The target is an addiction module antidote protein of the HigA family, from Enterobacterales.

Target sequence: MSTEKSEPTTVGEMLNEEFLIPLNISPNELAALMGTSHERIRLIIENGQRLTPEEAMLFSEIFSTDVLFWTRLQKIHDAWASK

Starting nanobody, numbered sequentially along the chain: QVQLQESGGGLVQAGGSLRLSCAASGSTETLPREGWYRQAPGKEREFVATIYNSGRTNYADSVKGRFTISRDNAKNTVYLQMNSLKPEDTAVYYCAVIGSEGGRPGNNWRYWGQGTQVTVSS

Predicted starting complex, target first:
């Protein structure tokens, strides 16, 4: 009946597949760049946890993305998940 | 394109100090961050220190309290002051900057310098 939309990319998937792997950045290096723990990075990547506003800003600085790129990605996934 | 030139490496005794410089040229755009990485023989390149356009800094745990990154915007130069050097700090040190090409996924890239050798003797 309705057109099923596939699950949108999570922030963790985008981070890992499109930034960390291609740039050869380890989770440990990312934690150091952010000033946070390796465990926090694992929760984002493996458990799909949401970014805080401060973390989204850091991602934009680290990866030279638009300042809203990460928050928009989160909102798209949230909208899909809430249906 | 950005061109980077590192300088200041050399041979130093353990406990000594060195100051590395990274001069950037060929860029007219604001760069979001600059940093130092190092690679020891037989090891992968590892993060050392970064300074963001905001002035925020972060360091690898192995160098905290001993190394200080700073920037002189008038000279378009980033420095790494390395104190209390240890033989384990022996490596080729690389400067890196991230160029901004509109902030799109897949356009995120790093420019690397040629590297400068730091050798710390025991």
């Amino acid at each position: 009946m309705s057109t099923e939309k596939s699950e949108p990319t999570t922030v963790g998937e985008m981070l890992n597949e499109e930034f960390l792997i291609p740039l050869n950045i380890s989770p440990n290096e990312l934690a150091a760049l952010m000033g946070t723990s390796h465990e926090r990075i694992r929760l984002i990547i493996e458990n799909g946890q949401r970014l805080t506003p401060e973390e989204a800003m850091l991602f934009s600085e680290i990866f030279s993305t638009d300042v809203l790129f990460w928050t928009r990605l989160q909102k798209i996934h949230d909208a899909w998940a809430s249906k | 394109q950005v061109q980077l030139q590192e300088s200041g490496g050399g041979l130093v005794q353990a406990g000594g100090s060195l100051r590395l410089s990274c001069a950037a040229s060929g860029s007219t755009e604001t760069l979001p961050r600059e940093g130092w990485y190092r690679q020891a023989p037989g090891k992968e390149r590892e993060f050392v220190a970064t300074i963001y356009n905001s002035g925020r800094t972060n360091y690898a745990d192995s160098v905290k309290g001993r190394f200080t990154i700073s920037r002189d915007n008038a000279k378009n130069t980033v420095y790494l002051q390395m104190n209390s050097l240890k033989p384990e700090d022996t490596a080729v040190y690389y400067c890196a900057v991230i160029g901004s090409e509109g902030g799109r996924p897949g356009n995120n890239w790093r420019y690397w310098g040629q590297g400068t050798q730091v050798t710390v003797s025991s």

Every structure and binding effect here, however plausible, is a computed prediction rather than a measurement.

Is predicted binding better after R56V, R104H and R110M, or not? Not; it's worse. In the starting design, CDR2's R56 rests against target L58, and CDR3's R104 grazes target S64. R110, also in CDR3, hydrogen-bonds to the target's L23 backbone, lies against I25 and forms a salt bridge with E29. Methionine cannot reproduce those polar links, but the candidate cannot be placed reliably, and no single swap can be blamed.

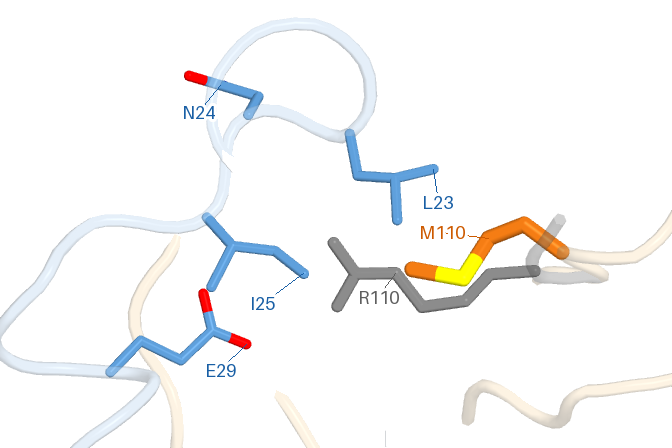
R110M, overlaid on the earlier pose, near target L23, I25 and E29, with the old side chain gray, the new one orange and target residues blue. These views use one predicted model apiece and draw its polar contacts as dashes; the text counts only contacts that most of the models share.

Honestly, are Y52F, N58T and P105D bad news for binding? Yes, predicted binding suffers. CDR2's Y52 and N58 both hydrogen-bond to the backbone of target L33, while CDR3's P105 leans on target F19. The swaps may disturb those bonds and bring a charge to an oily spot, but the model settles on no clear arrangement to confirm this.

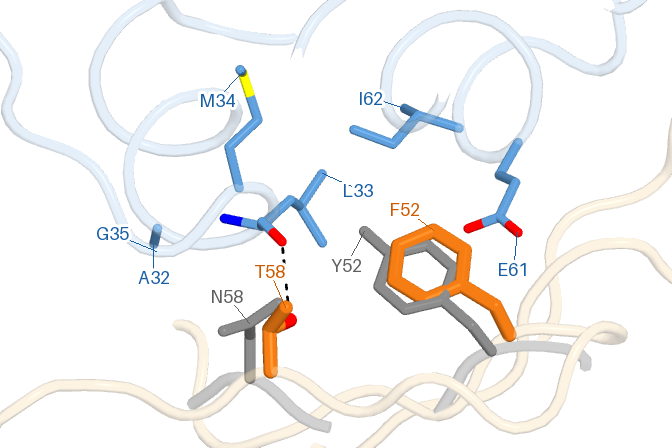
Y52F and N58T near target A32, L33, E61 and I62.

Is the candidate with N58A, N108L and R110K better, worse or the same as the incumbent? Better, by prediction, and it takes over with all three swaps. A58 gives up the hydrogen bond but stays against target L33. In CDR3, N108 only skims target L23, whereas leucine nestles against both L23 and F19. K110 keeps the bond to the target's L23 backbone while losing I25 and the E29 salt bridge. The added hydrophobic contact may outweigh the polar losses, though the swaps share the credit.

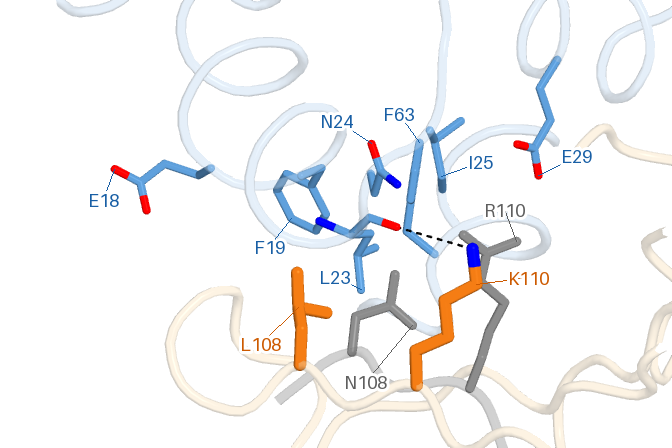
R110K and N108L near target F19, L23, I25 and E29.

What verdict would you give A58K? Very unfavourable; predicted binding falls sharply, and no dependable pose remains. Alanine fits against the leucine at target position 33, and a long, charged lysine is probably too much for that close hydrophobic contact.

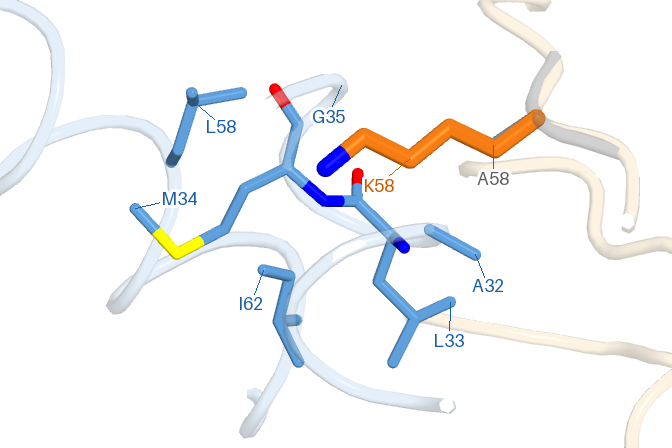
A58K, overlaid on the earlier pose, near target A32, L33 and I62.

Does P32N improve binding, or not? It does in the model, and it joins the incumbent. This CDR1 proline only brushes target S64, while asparagine, which can donate hydrogen bonds, makes one to the backbone of target E61. That plausibly explains the gain, although other contacts shift too: binder L108 trades target F19 for F63, R33 loses touch with target L33, and Y52 loses its bond to the L33 backbone.

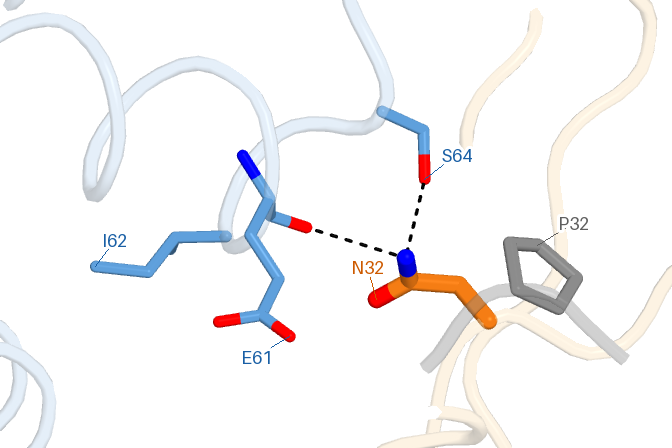
P32N near target E61, I62 and S64.

Frankly, do Y59E and L108I spell trouble? Yes, binding is expected to weaken. CDR2 position 59 stays at the fringe of target A32, and isoleucine at 108 meets target L23 and F63 just as leucine does. The contacts do not explain the loss.

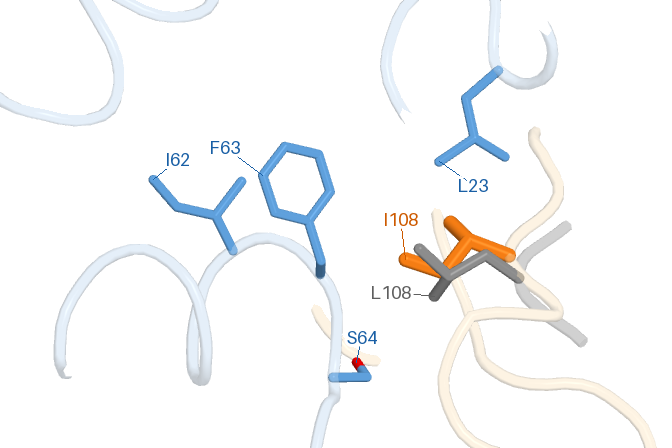
L108I near target L23 and F63.

Can you tell me whether G103V is better, worse or the same? About the same in the prediction, so the incumbent stays. This CDR3 glycine skims target S64 and T65, and valine skims only S64, apparently finding nothing to fill. Binder K110 also loses its bond to the target's L23 backbone, with no clear net cost.

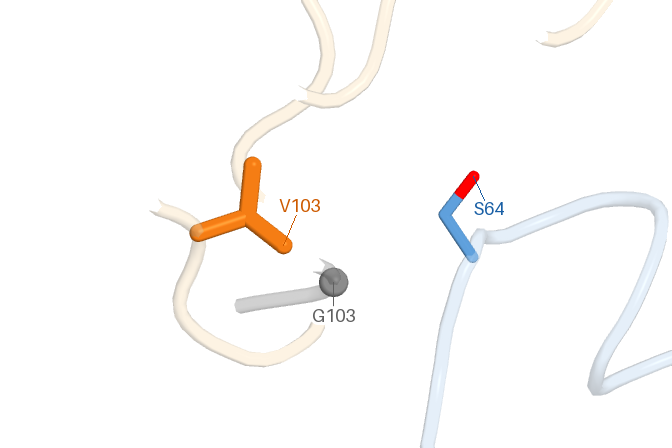
G103V near target S64, with the old binder overlaid on the new pose.

How would you judge T50L, Y59D and G103D? Harshly; predicted binding drops a long way, and the pose becomes uncertain. In the incumbent, CDR2's T50 sits against target L33, while Y59 and G103 are peripheral. Leucine may crowd that contact, or the aspartates may be unwelcome on an already acidic target surface.

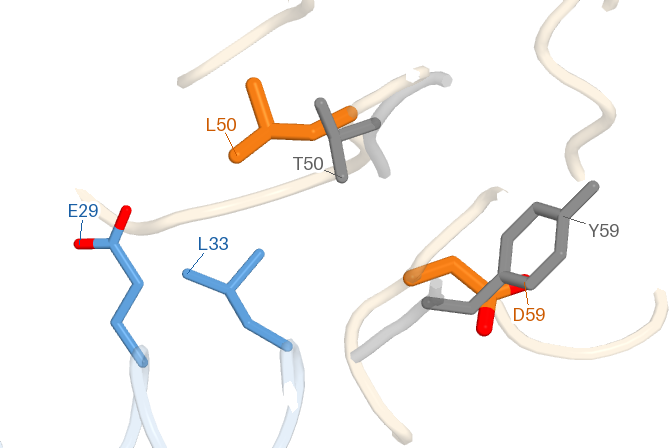
T50L and Y59D near target E29 and L33.

Is binding better after Y52R, S100G and K110S, or not? Not; it is predicted to be far worse. R52 keeps the tyrosine's contacts with target E61 and I62 and adds a salt bridge to E61, and binder R33 gains one with target E29. But S110 loses the bond to the target's L23 backbone, CDR3 position 100 loses its light touch on target S64, and framework F47 comes away from target L33. New salt bridges evidently do not guarantee a better design.

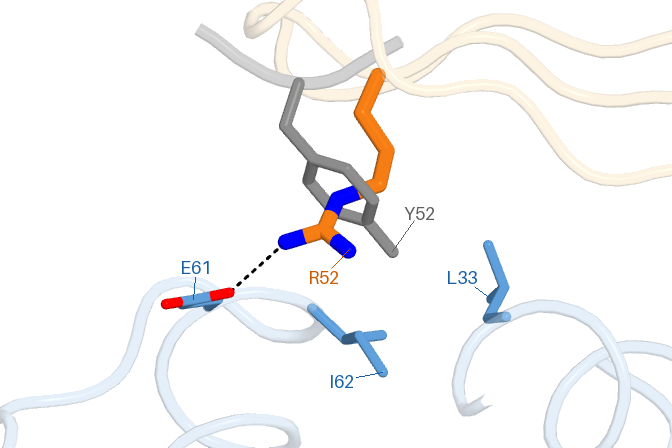
Y52R near target L33, E61 and I62.

And Y52F alone, is that bad news? No, good news: predicted binding rises, and the swap is kept. The incumbent's tyrosine no longer bonds to the target's L33 backbone, so its hydroxyl is probably expendable. Phenylalanine retains target E61 and I62 and adds contact with L33, suiting this largely hydrophobic patch. Its earlier loss came alongside other swaps, in a design that still had that bond.

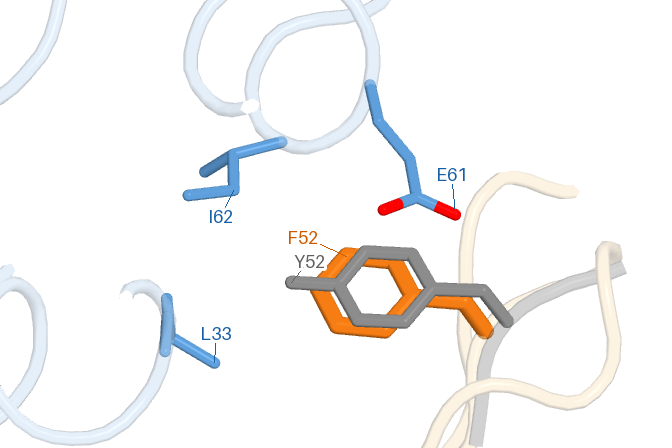
Y52F near target L33, E61 and I62.

Where does P105I stand against the incumbent: above, below or level? Roughly level in predicted binding, and it is not adopted. The proline now rests on target T65, and isoleucine makes no lasting contact, which suggests that this touch contributes little.

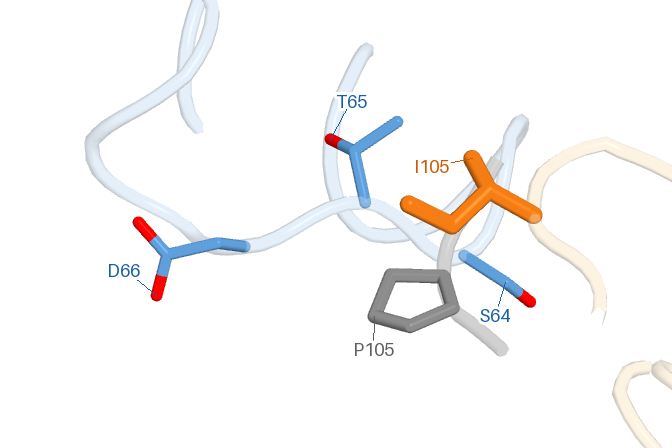
P105I near target S64, T65 and D66.

What is your verdict on R33F with P105K? Strongly unfavourable; computed binding plunges. In the incumbent, CDR1's R33 hydrogen-bonds to the backbone of target I62, and P105 meets target T65. Phenylalanine cannot supply that bond, but with two swaps and no trustworthy pose, this candidate leaves the cause open.

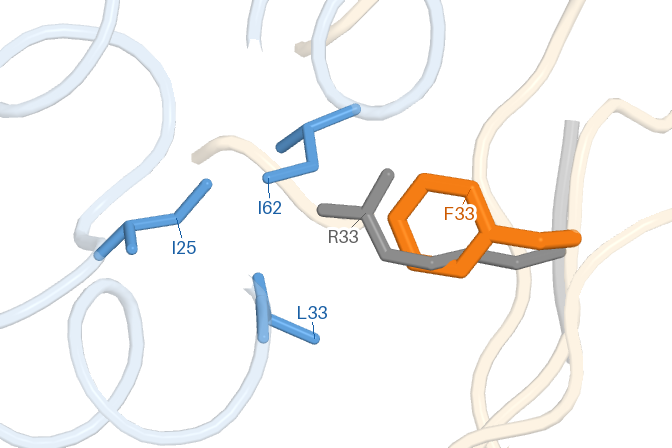
R33F, overlaid on the earlier pose, near target I25, L33 and I62.

Is binding better with R33F by itself, or not? Not; the prediction is again far worse. The ring lies against target I62, but the hydrogen bond to its backbone is gone. This swap alone is enough for a large loss, suggesting that hydrophobic contact cannot replace arginine's polar grip here.

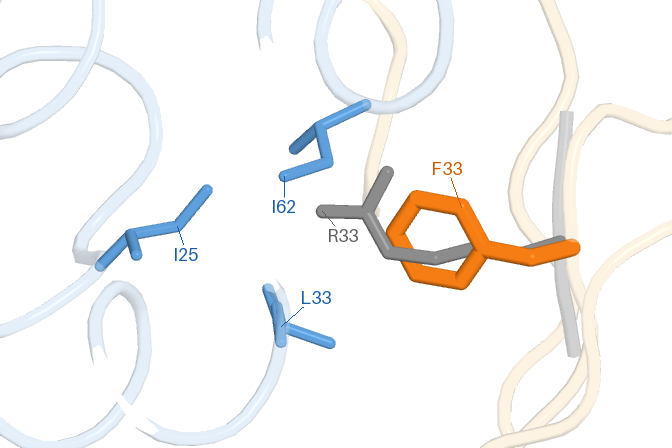
R33F near target I25, L33 and I62.

Seriously, are S100D, G106Y and L108Y bad news? No, neutral news: predicted binding hardly moves, and the incumbent remains. In CDR3, D100 turns a faint touch on target S64 into a hydrogen bond, while position 106 goes from skimming target F19, F63 and T65 to skimming E18 and P22. Y108 keeps target L23 and F63 and adds bonds to S64 and to the backbone from I62 to S64. Perhaps the cost of stripping water from these polar groups cancels the gain.

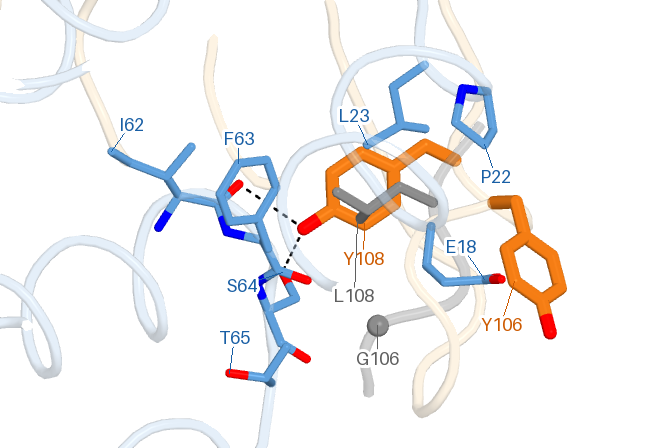
L108Y and G106Y near target E18, P22, L23, I62, F63 and S64.

Does the candidate with N53R and W109K come out better, worse or the same? Better in the model, and it becomes the incumbent. Neither CDR2 position 53 nor CDR3 position 109 holds a stable target contact before or after, though binder T50 regains contact with target L33. Extra positive charge might suit the acidic surface, or the loops might settle differently, but direct contacts at the swapped positions offer no explanation.

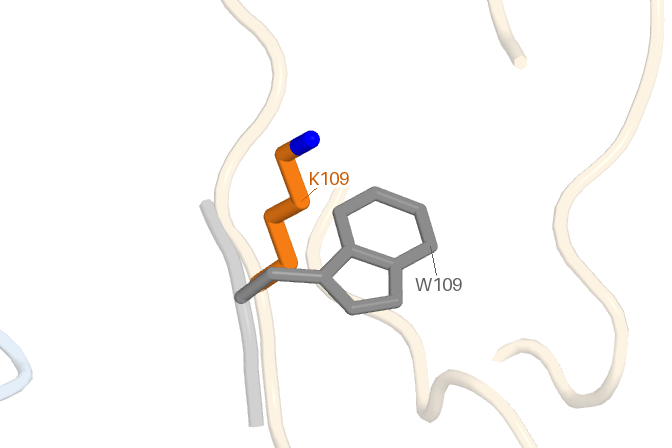
W109K, with no target residue close enough to be drawn.

What verdict do N32S, T50I and S100Q earn? A very unfavourable one; predicted binding falls steeply. The incumbent's N32 hydrogen-bonds to the target's E61 backbone and to S64, and the shorter serine makes neither bond. I50 still meets target L33, and position 100 still only grazes target S64. The lost bonds are the likeliest cause, though the swaps are not separated.

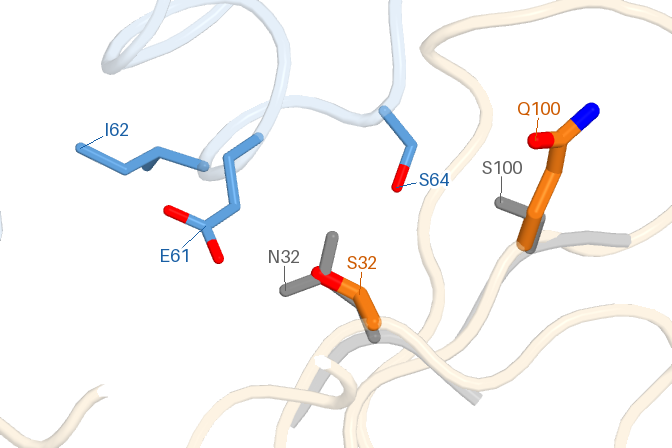
N32S and S100Q near target E61, I62 and S64.

Is binding better after R33S and I98D, or not? Not; it's predicted to be worse. S33 no longer reaches the backbone of target I62, and CDR3 position 98 has no consistent target contact either way. Binder N32 picks up a bond to the I62 backbone but drops its bond to S64, and K110 lets go of target L23. This fits a need for arginine at 33, although I98D may contribute.

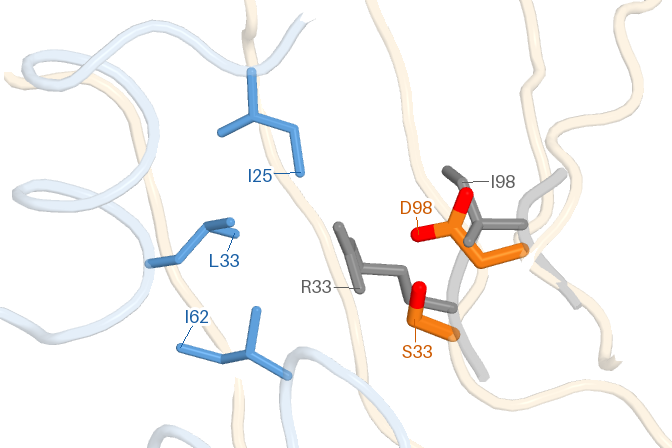
R33S and I98D near target I25, L33 and I62.

The best design overall carries P32N, Y52F, N53R, N58A, N108L, W109K and R110K. It is predicted to bind far better than the start, with a confidently modelled interface.

Final sequence: QVQLQESGGGLVQAGGSLRLSCAASGSTETLNREGWYRQAPGKEREFVATIFRSGRTAYADSVKGRFTISRDNAKNTVYLQMNSLKPEDTAVYYCAVIGSEGGRPGNLKKYWGQGTQVTVSS

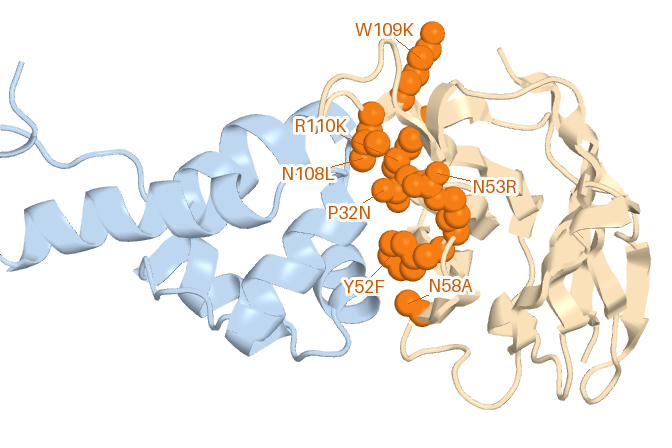
The whole final complex, with the target pale blue, the binder pale orange and side chains that differ from the start as orange spheres.

So what does this target want? The predictions favour hydrophobic cover for its helical residues L33 and I62: phenylalanine at binder position 52, with framework F47 and the small T50 and A58 gathered around L33. Leucine at binder position 108 covers the target's L23 and F63.

Around these patches they favour well-placed hydrogen-bond donors, above all binder R33 to the target's I62 backbone and N32 to the E61 backbone and S64. In the final model, binder K110 also bonds to the target's L23 backbone, Y37 to E29, S54 to E61 and the G106 backbone to that of S64. Binder R56 bonds to the target's L33 backbone and forms a salt bridge with E61.

The predictions argue against phenylalanine at binder position 33 and lysine at 58 and, less directly, against shortening N32 or enlarging T50. Hydrophobic swaps at the peripheral positions 103 and 105 bring no predicted gain, and extra hydrogen bonds or salt bridges do not by themselves mark a better design.